Student: A tyrosine set between a histidine and an arginine is the landmark of this site. The target is a gluconate 2-dehydrogenase subunit 3 family protein from the Bacteroidota/Chlorobiota group, or possibly one domain of it, and the design is a helical minibinder of 66 residues.

The target sequence: MIPQFKNLNESEKTALLDAPALIAVLIAGADNNIDEKEINYSEKIAHYRAGNNESMLQDYYLEVDKFIHDAIAQQINTLPKDLIERQNILSEELAKLNEILPKLDKGFATELYKSYLTFATSVAKSSGGLWGYASITPEEERLLGLSMINNPAL

The starting binder: SERLRRLLRKIDEAYRIYEEDKREAEERGASPDSLDEIEYKFFQRIERVFIEYEEEIEEEERRRRQ

Computed backbone of the complex, before any changes:
Amino acid sequence: MIPQFKNLNESEKTALLDAPALIAVLIAGADNNIDEKEINYSEKIAHYRAGNNESMLQDYYLEVDKFIHDAIAQQINTLPKDLIERQNILSEELAKLNEILPKLDKGFATELYKSYLTFATSVAKSSGGLWGYASITPEEERLLGLSMINNPAL
Amino acid sequence: SERLRRLLRKIDEAYRIYEEDKREAEERGASPDSLDEIEYKFFQRIERVFIEYEEEIEEEERRRRQ
């Protein structure tokens, strides 16, 4: 159970729990092909965060860890192959968090938002290895900022 | 920005260390536990890099307000 979600309905809880899967697909598929290595890595990030007992987000990522594999698979199976259409759909879904994050404690929402940014950056860099670390495009840099999600600290 | 470029370089260095450690361990037939330890150290390194990055941003914001 995630105590910070006590005032949310089931749809709102689901939207927040699905966000890492949406971000993983958005970032792993940013160059058109969805890279399985980046997808596998995103699941490991969620798992590592679920094990971090020093984090206020541990309970959240414990729940994410249970479902992220299936959530990603569902997104990949249902999203269009066209890069622009896929990005628009994922962005619209992530933008729904803007109606939800303000309902959370501000400190918790801020940490959750920060975790989405670090999650996105980590996934993006996981496919780069040595040869790709300097090749993040301007569009990928915009995506890493998750501009469709408002910073709840502001 | 220079801060963002520095963040990305630190993340790339963490990957380089991880990939080299993994390659060397696989060449010597390391156990699954040894490979898990290498991966755990990588994630620890990544989280530390992000903590430092966030602290730099917060410190700069504090200076701008005063």

Tutor: That tyrosine is target Y48. The binder's second helix lies against it and its neighbours Y41, K44, I45 and R49, while the first helix meets the target around K125. Every structure and binding effect here is a computed estimate that only experiments could confirm.

Student: With the starting design as the incumbent, our best so far, would D12N+E58K be a gain or a loss for binding?

Tutor: A predicted loss. Binder D12 forms a salt bridge with target K125 and rests on target Y133, while binder E58 pairs with target K114. The mutant has no reliable docking arrangement. Neutralizing one acid and reversing the other plausibly costs attraction to those lysines, though the effects cannot be separated.

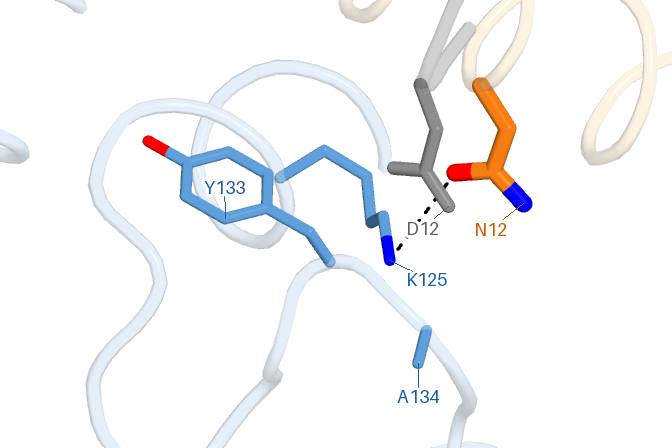
D12N beside target K125 and Y133, with the old side chain gray, the new one orange and target residues blue. Here and below, any dashes link polar atoms that lie close in one sampled model; the discussion ignores those that don't recur across predictions.

Student: What does F43W+E47D do to binding?

Tutor: It weakens predicted binding. Binder F43 sits among target Y41, K44, I45 and Y48, and binder E47 touches Y48 and pairs with target R49. The mutant cannot be placed with confidence. Tryptophan may be too bulky, aspartate too short, or both.

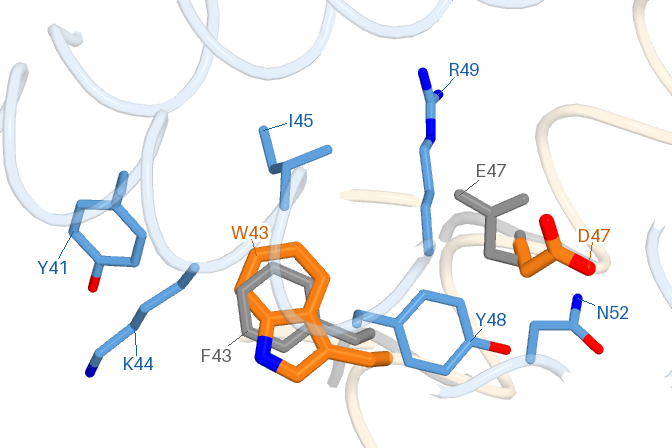
F43W+E47D with target Y41, K44, I45, Y48 and R49.

Student: Does Y15L+E39Q lose or gain affinity relative to the incumbent?

Tutor: It is predicted to lose affinity. Binder Y15 lies against target Y41, K125 and S126, hydrogen bonding to Y41 and the backbone of target S122 and S126. Binder E39 pairs with target K44. Leucine cannot make those hydrogen bonds and glutamine has no charge, so either could explain why the mutant's placement becomes uncertain.

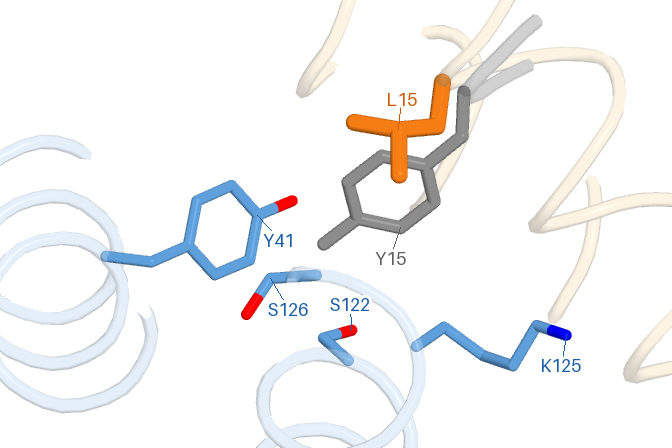
Y15L with target Y41, S122, K125 and S126.

Student: Would E47Q+F50L be a gain or a loss?

Tutor: A computed loss, with no dependable bound structure. The binder gives up the charge that E47 offers target R49, along with the F50 ring that covers target T118 and T121. Either might matter, and the starting design remains the incumbent.

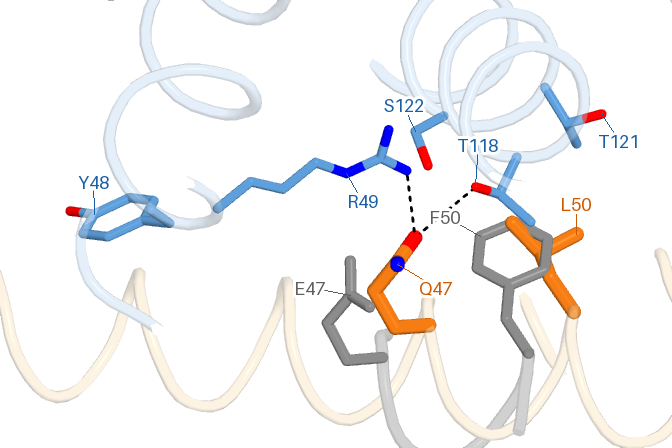
E47Q+F50L with target Y48, R49, T118 and T121.

Student: What does E39D do to binding?

Tutor: It strengthens modelled binding and becomes the incumbent. The shorter acid actually loses the salt bridge to target K44 and keeps no stable contact, so its own interactions don't explain the gain. Elsewhere, binder E19 pairs with target K37 and binder E54 settles against target K114, although binder K22 approaches the like charge of target K44 and binder E47 stops touching target Y48.

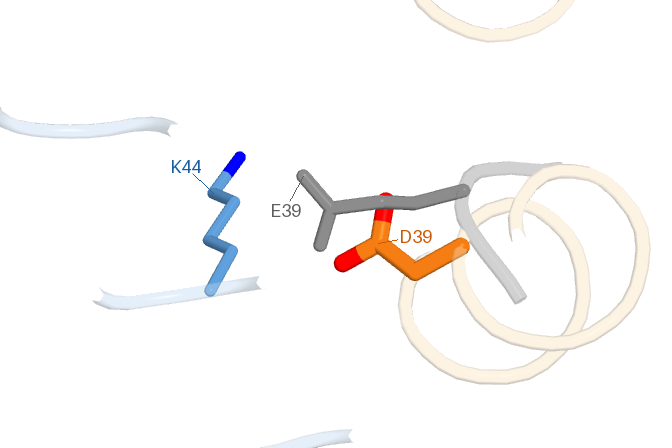
E39D with target K44.

Student: Does F43I+I46M lose or gain affinity against that incumbent?

Tutor: It gains a great deal of predicted affinity, and both substitutions carry forward. Binder I43 meets the same target residues as the phenylalanine: Y41, K44, I45 and Y48. Binder M46 rests against target S122, which the isoleucine only grazes. The binder also shifts, bringing its D36 and D39 into salt bridges with target K44 and its K22 away from that lysine, while the pairing with target K37 disappears. A smaller side chain at 43 and a longer one at 46 may seat the helix better, but neither earns the credit alone.

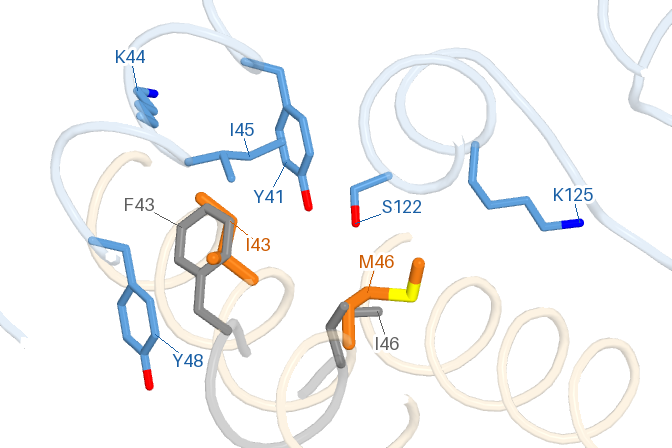
F43I+I46M with target Y41, K44, I45, Y48 and S122.

Student: Would D36L be a gain or a loss?

Tutor: A large predicted loss. Leucine at this second-helix position still touches target K44, but cannot replace the aspartate's salt bridge. That suggests the charge is worth much more here than simple contact.

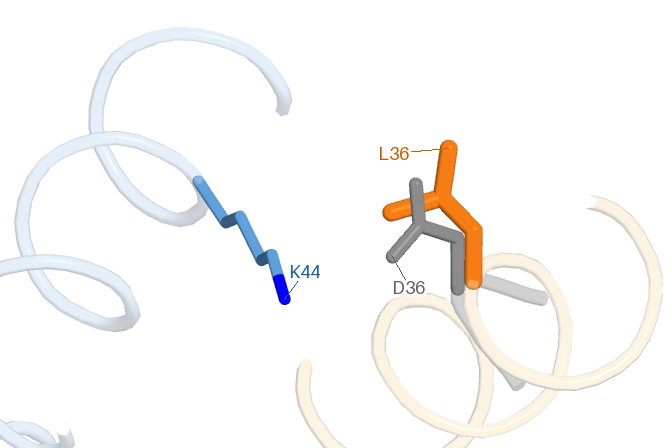
D36L with target K44.

Student: What does F50V do to binding?

Tutor: It sharply weakens computed binding. Valine still reaches target T118 and T121, but probably covers their methyl groups less fully than a broad ring does. Salt bridges from binder D12 to target K125 and binder E54 to target K114 also vanish, and a new one from binder E58 to K114 evidently doesn't compensate.

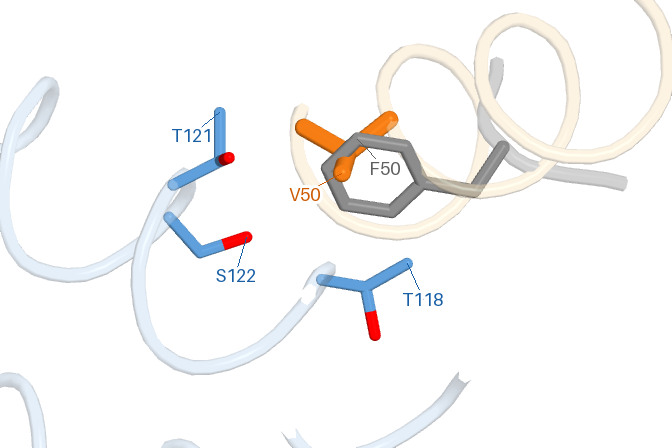
F50V with target T118, T121 and S122.

Student: Does Y18H+D36S lose or gain affinity?

Tutor: It is expected to lose a lot. Binder Y18 only brushes target K37, whereas binder D36 pairs with target K44. Neither replacement holds a lasting contact, and the binder moves. Losing the acid is the likelier cause, given D36L, but the histidine may contribute.

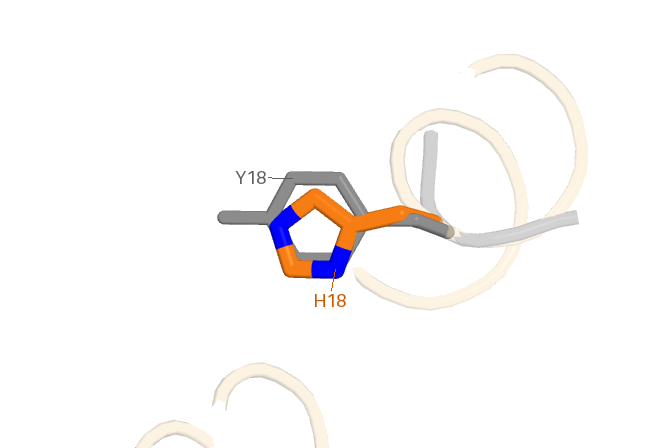
Y18H with the old binder laid onto the new pose and no target residue near enough to draw.

Student: Would M46L be a gain or a loss?

Tutor: A large loss in the predictions. Binder M46 lies against target S122, and with leucine no convincing complex emerges. Both are hydrophobic, so shape probably matters: methionine is long and flexible, while leucine and the original isoleucine are shorter and branched.

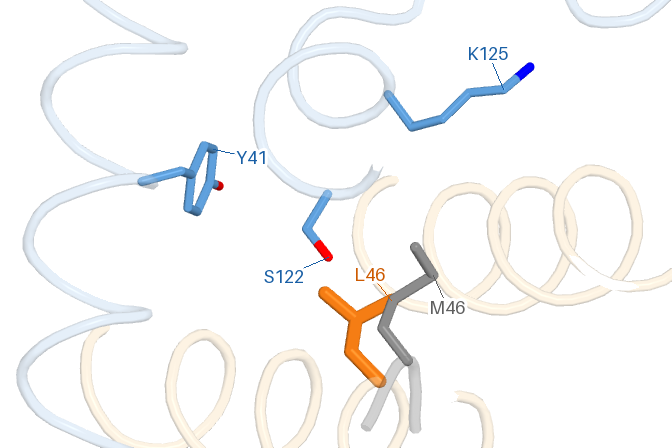
M46L with target Y41, S122 and K125.

Student: What does I11V do to binding?

Tutor: It weakens predicted binding. On the binder's first helix, both side chains lean on target K125. Lysine has a long hydrocarbon stem beneath its charge, and valine, a carbon smaller than isoleucine, may cover it less well.

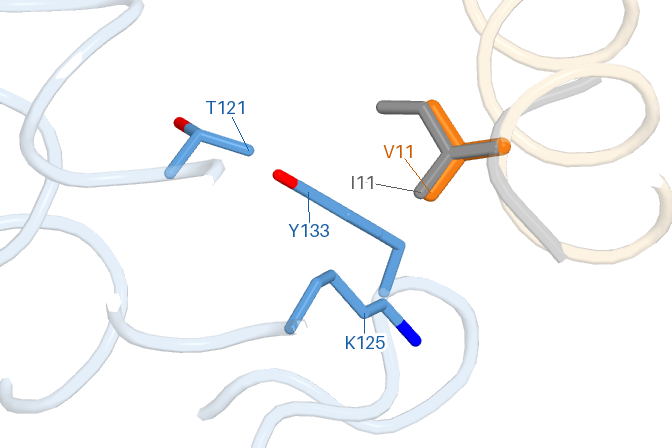
I11V with target T121, K125 and Y133.

Student: Does D39I lose or gain affinity relative to the incumbent?

Tutor: Neither, as modelled, so D39 stays. Isoleucine trades the salt bridge with target K44 for packing against target Y41 and K44, while binder Y15 picks up contact with target S127, including a backbone hydrogen bond. These changes may offset each other. Charge seems more dispensable at binder position 39 than at 36.

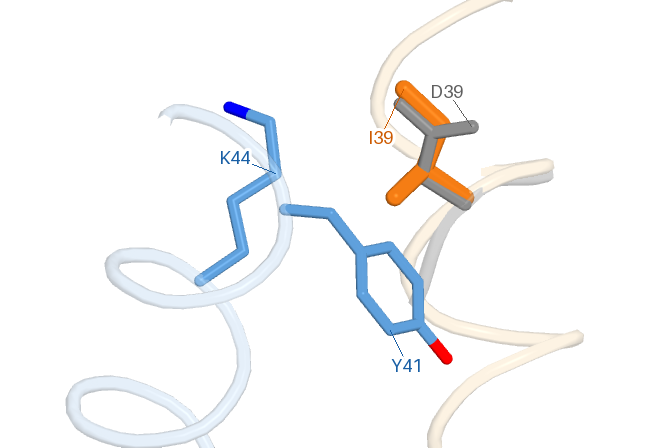
D39I with target Y41 and K44.

Student: Would Y40I be a gain or a loss?

Tutor: A heavy computed loss. Binder Y40 spreads across target K44, H47 and Y48, and the mutant finds no well-defined position. A flat aromatic ring can presumably span that surface in a way compact isoleucine cannot.

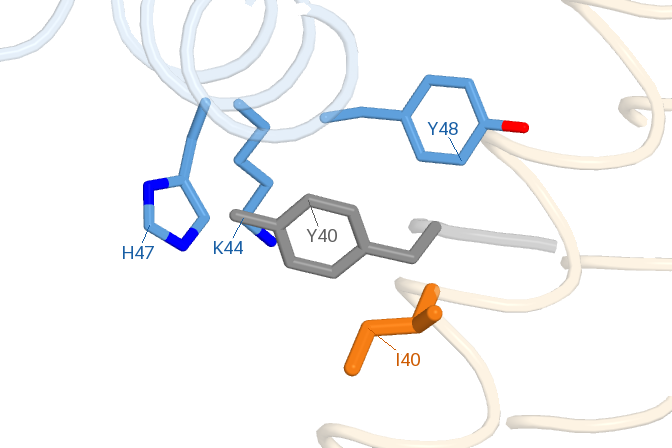
Y40I with target K44, H47 and Y48.

Student: What does Y15F do to binding?

Tutor: Nothing notable; predicted binding holds steady, and the incumbent stays. By now binder Y15 touches target K125, G128 and G129 without the hydrogen bonds it has in the starting design. Phenylalanine keeps the K125 and G128 contacts, so the hydroxyl appears to add little in this arrangement.

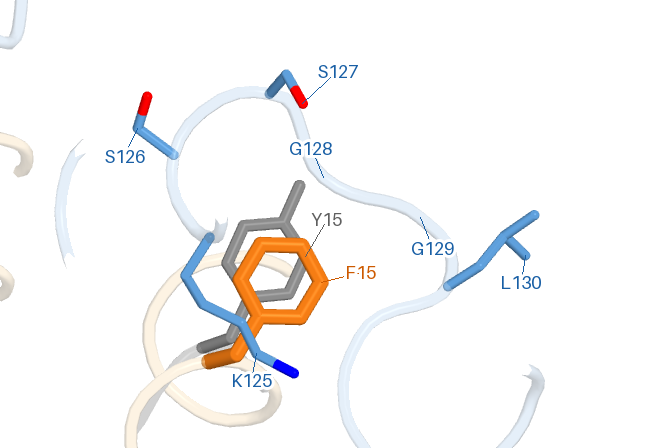
Y15F with target K125, G128 and G129.

Student: Does I43L lose or gain affinity?

Tutor: It loses much of its predicted affinity. Binder I43 nestles among target Y41, K44, I45 and Y48, whereas the leucine mutant cannot be docked reliably. The two are isomers, which points to shape: isoleucine branches next to the backbone and leucine a carbon farther out.

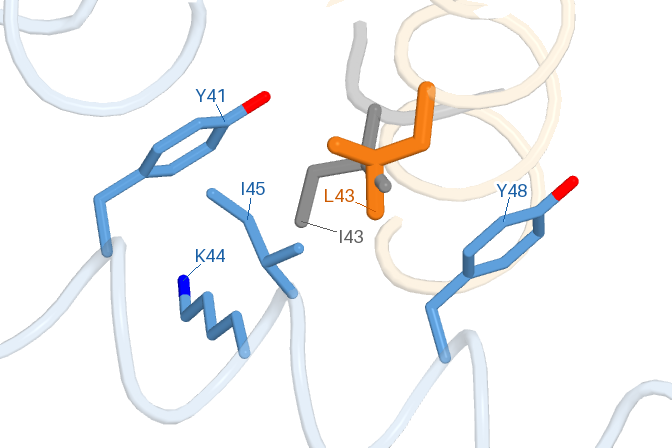
I43L with target Y41, K44, I45 and Y48.

Student: Would E47T be a gain or a loss?

Tutor: A large modelled loss, leaving the binding mode uncertain. Binder E47 runs along target Y48 to pair with target R49. Threonine lacks both its length and its charge. The paired mutants containing E47D or E47Q fit a need for both properties, though neither isolates this position.

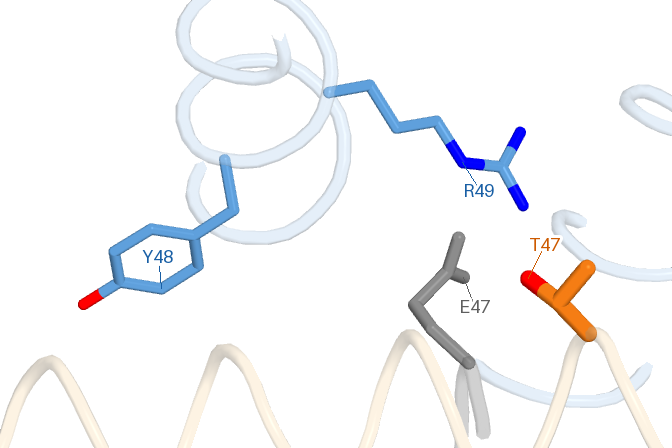
E47T with target Y48 and R49.

Student: What does Y15Q do to binding?

Tutor: It strengthens predicted binding and becomes the incumbent. Where the tyrosine only rests against the target, binder Q15 hydrogen bonds to the backbone of target K125 and G128 while still touching K125. Binder Y18 also gains contact with target S126, and binder F42 with target K125 and S126. A flexible amide plausibly suits the accessible backbone of this glycine-rich stretch, offering bonds that phenylalanine and leucine side chains cannot.

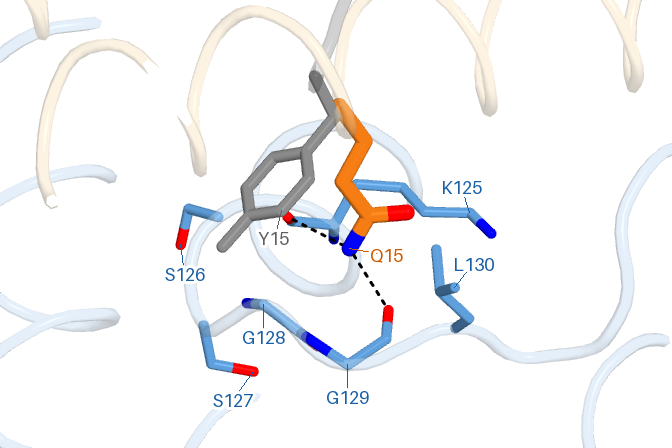
Y15Q with target K125, S126, G128 and G129.

Student: Which design is best overall?

Tutor: The one carrying Y15Q+E39D+F43I+I46M. It is predicted to bind far better than the start, and its interface is modelled with confidence.

Its sequence: SERLRRLLRKIDEAQRIYEEDKREAEERGASPDSLDEIDYKFIQRMERVFIEYEEEIEEEERRRRQ

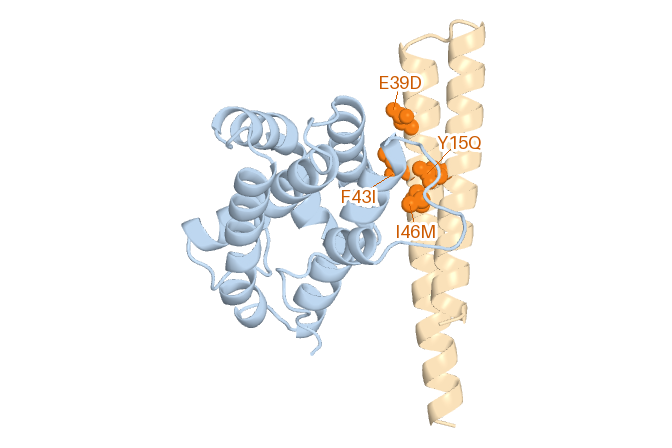
The whole final complex, with the target pale blue, the binder pale orange and the side chains changed by Y15Q+E39D+F43I+I46M as orange spheres.

Student: What does this target want from a binder?

Tutor: The predictions favor a closely fitted hydrophobic face on the binder's second helix. That means an aromatic ring at 40 across target H47 and Y48, isoleucine at 43 among target Y41, I45 and Y48, methionine at 46 reaching target S122, and phenylalanine at 50 over target T118 and T121.

Around that face they favor acids opposite the target's positive charges, especially binder D36 for target K44 and binder E47 for target R49. Binder D12 and E54 pair with target K125 and K114 respectively, though neither is tested alone. Binder position 39 accepts either aspartate or isoleucine. On the first helix, the preferred choices are isoleucine at 11 against target K125 and glutamine at 15 for the nearby target backbone.

They disfavor removing the acids at binder positions 36 and 47, shrinking the side chains at 11, 40 or 50, and treating leucine as interchangeable with isoleucine at 43 or methionine at 46.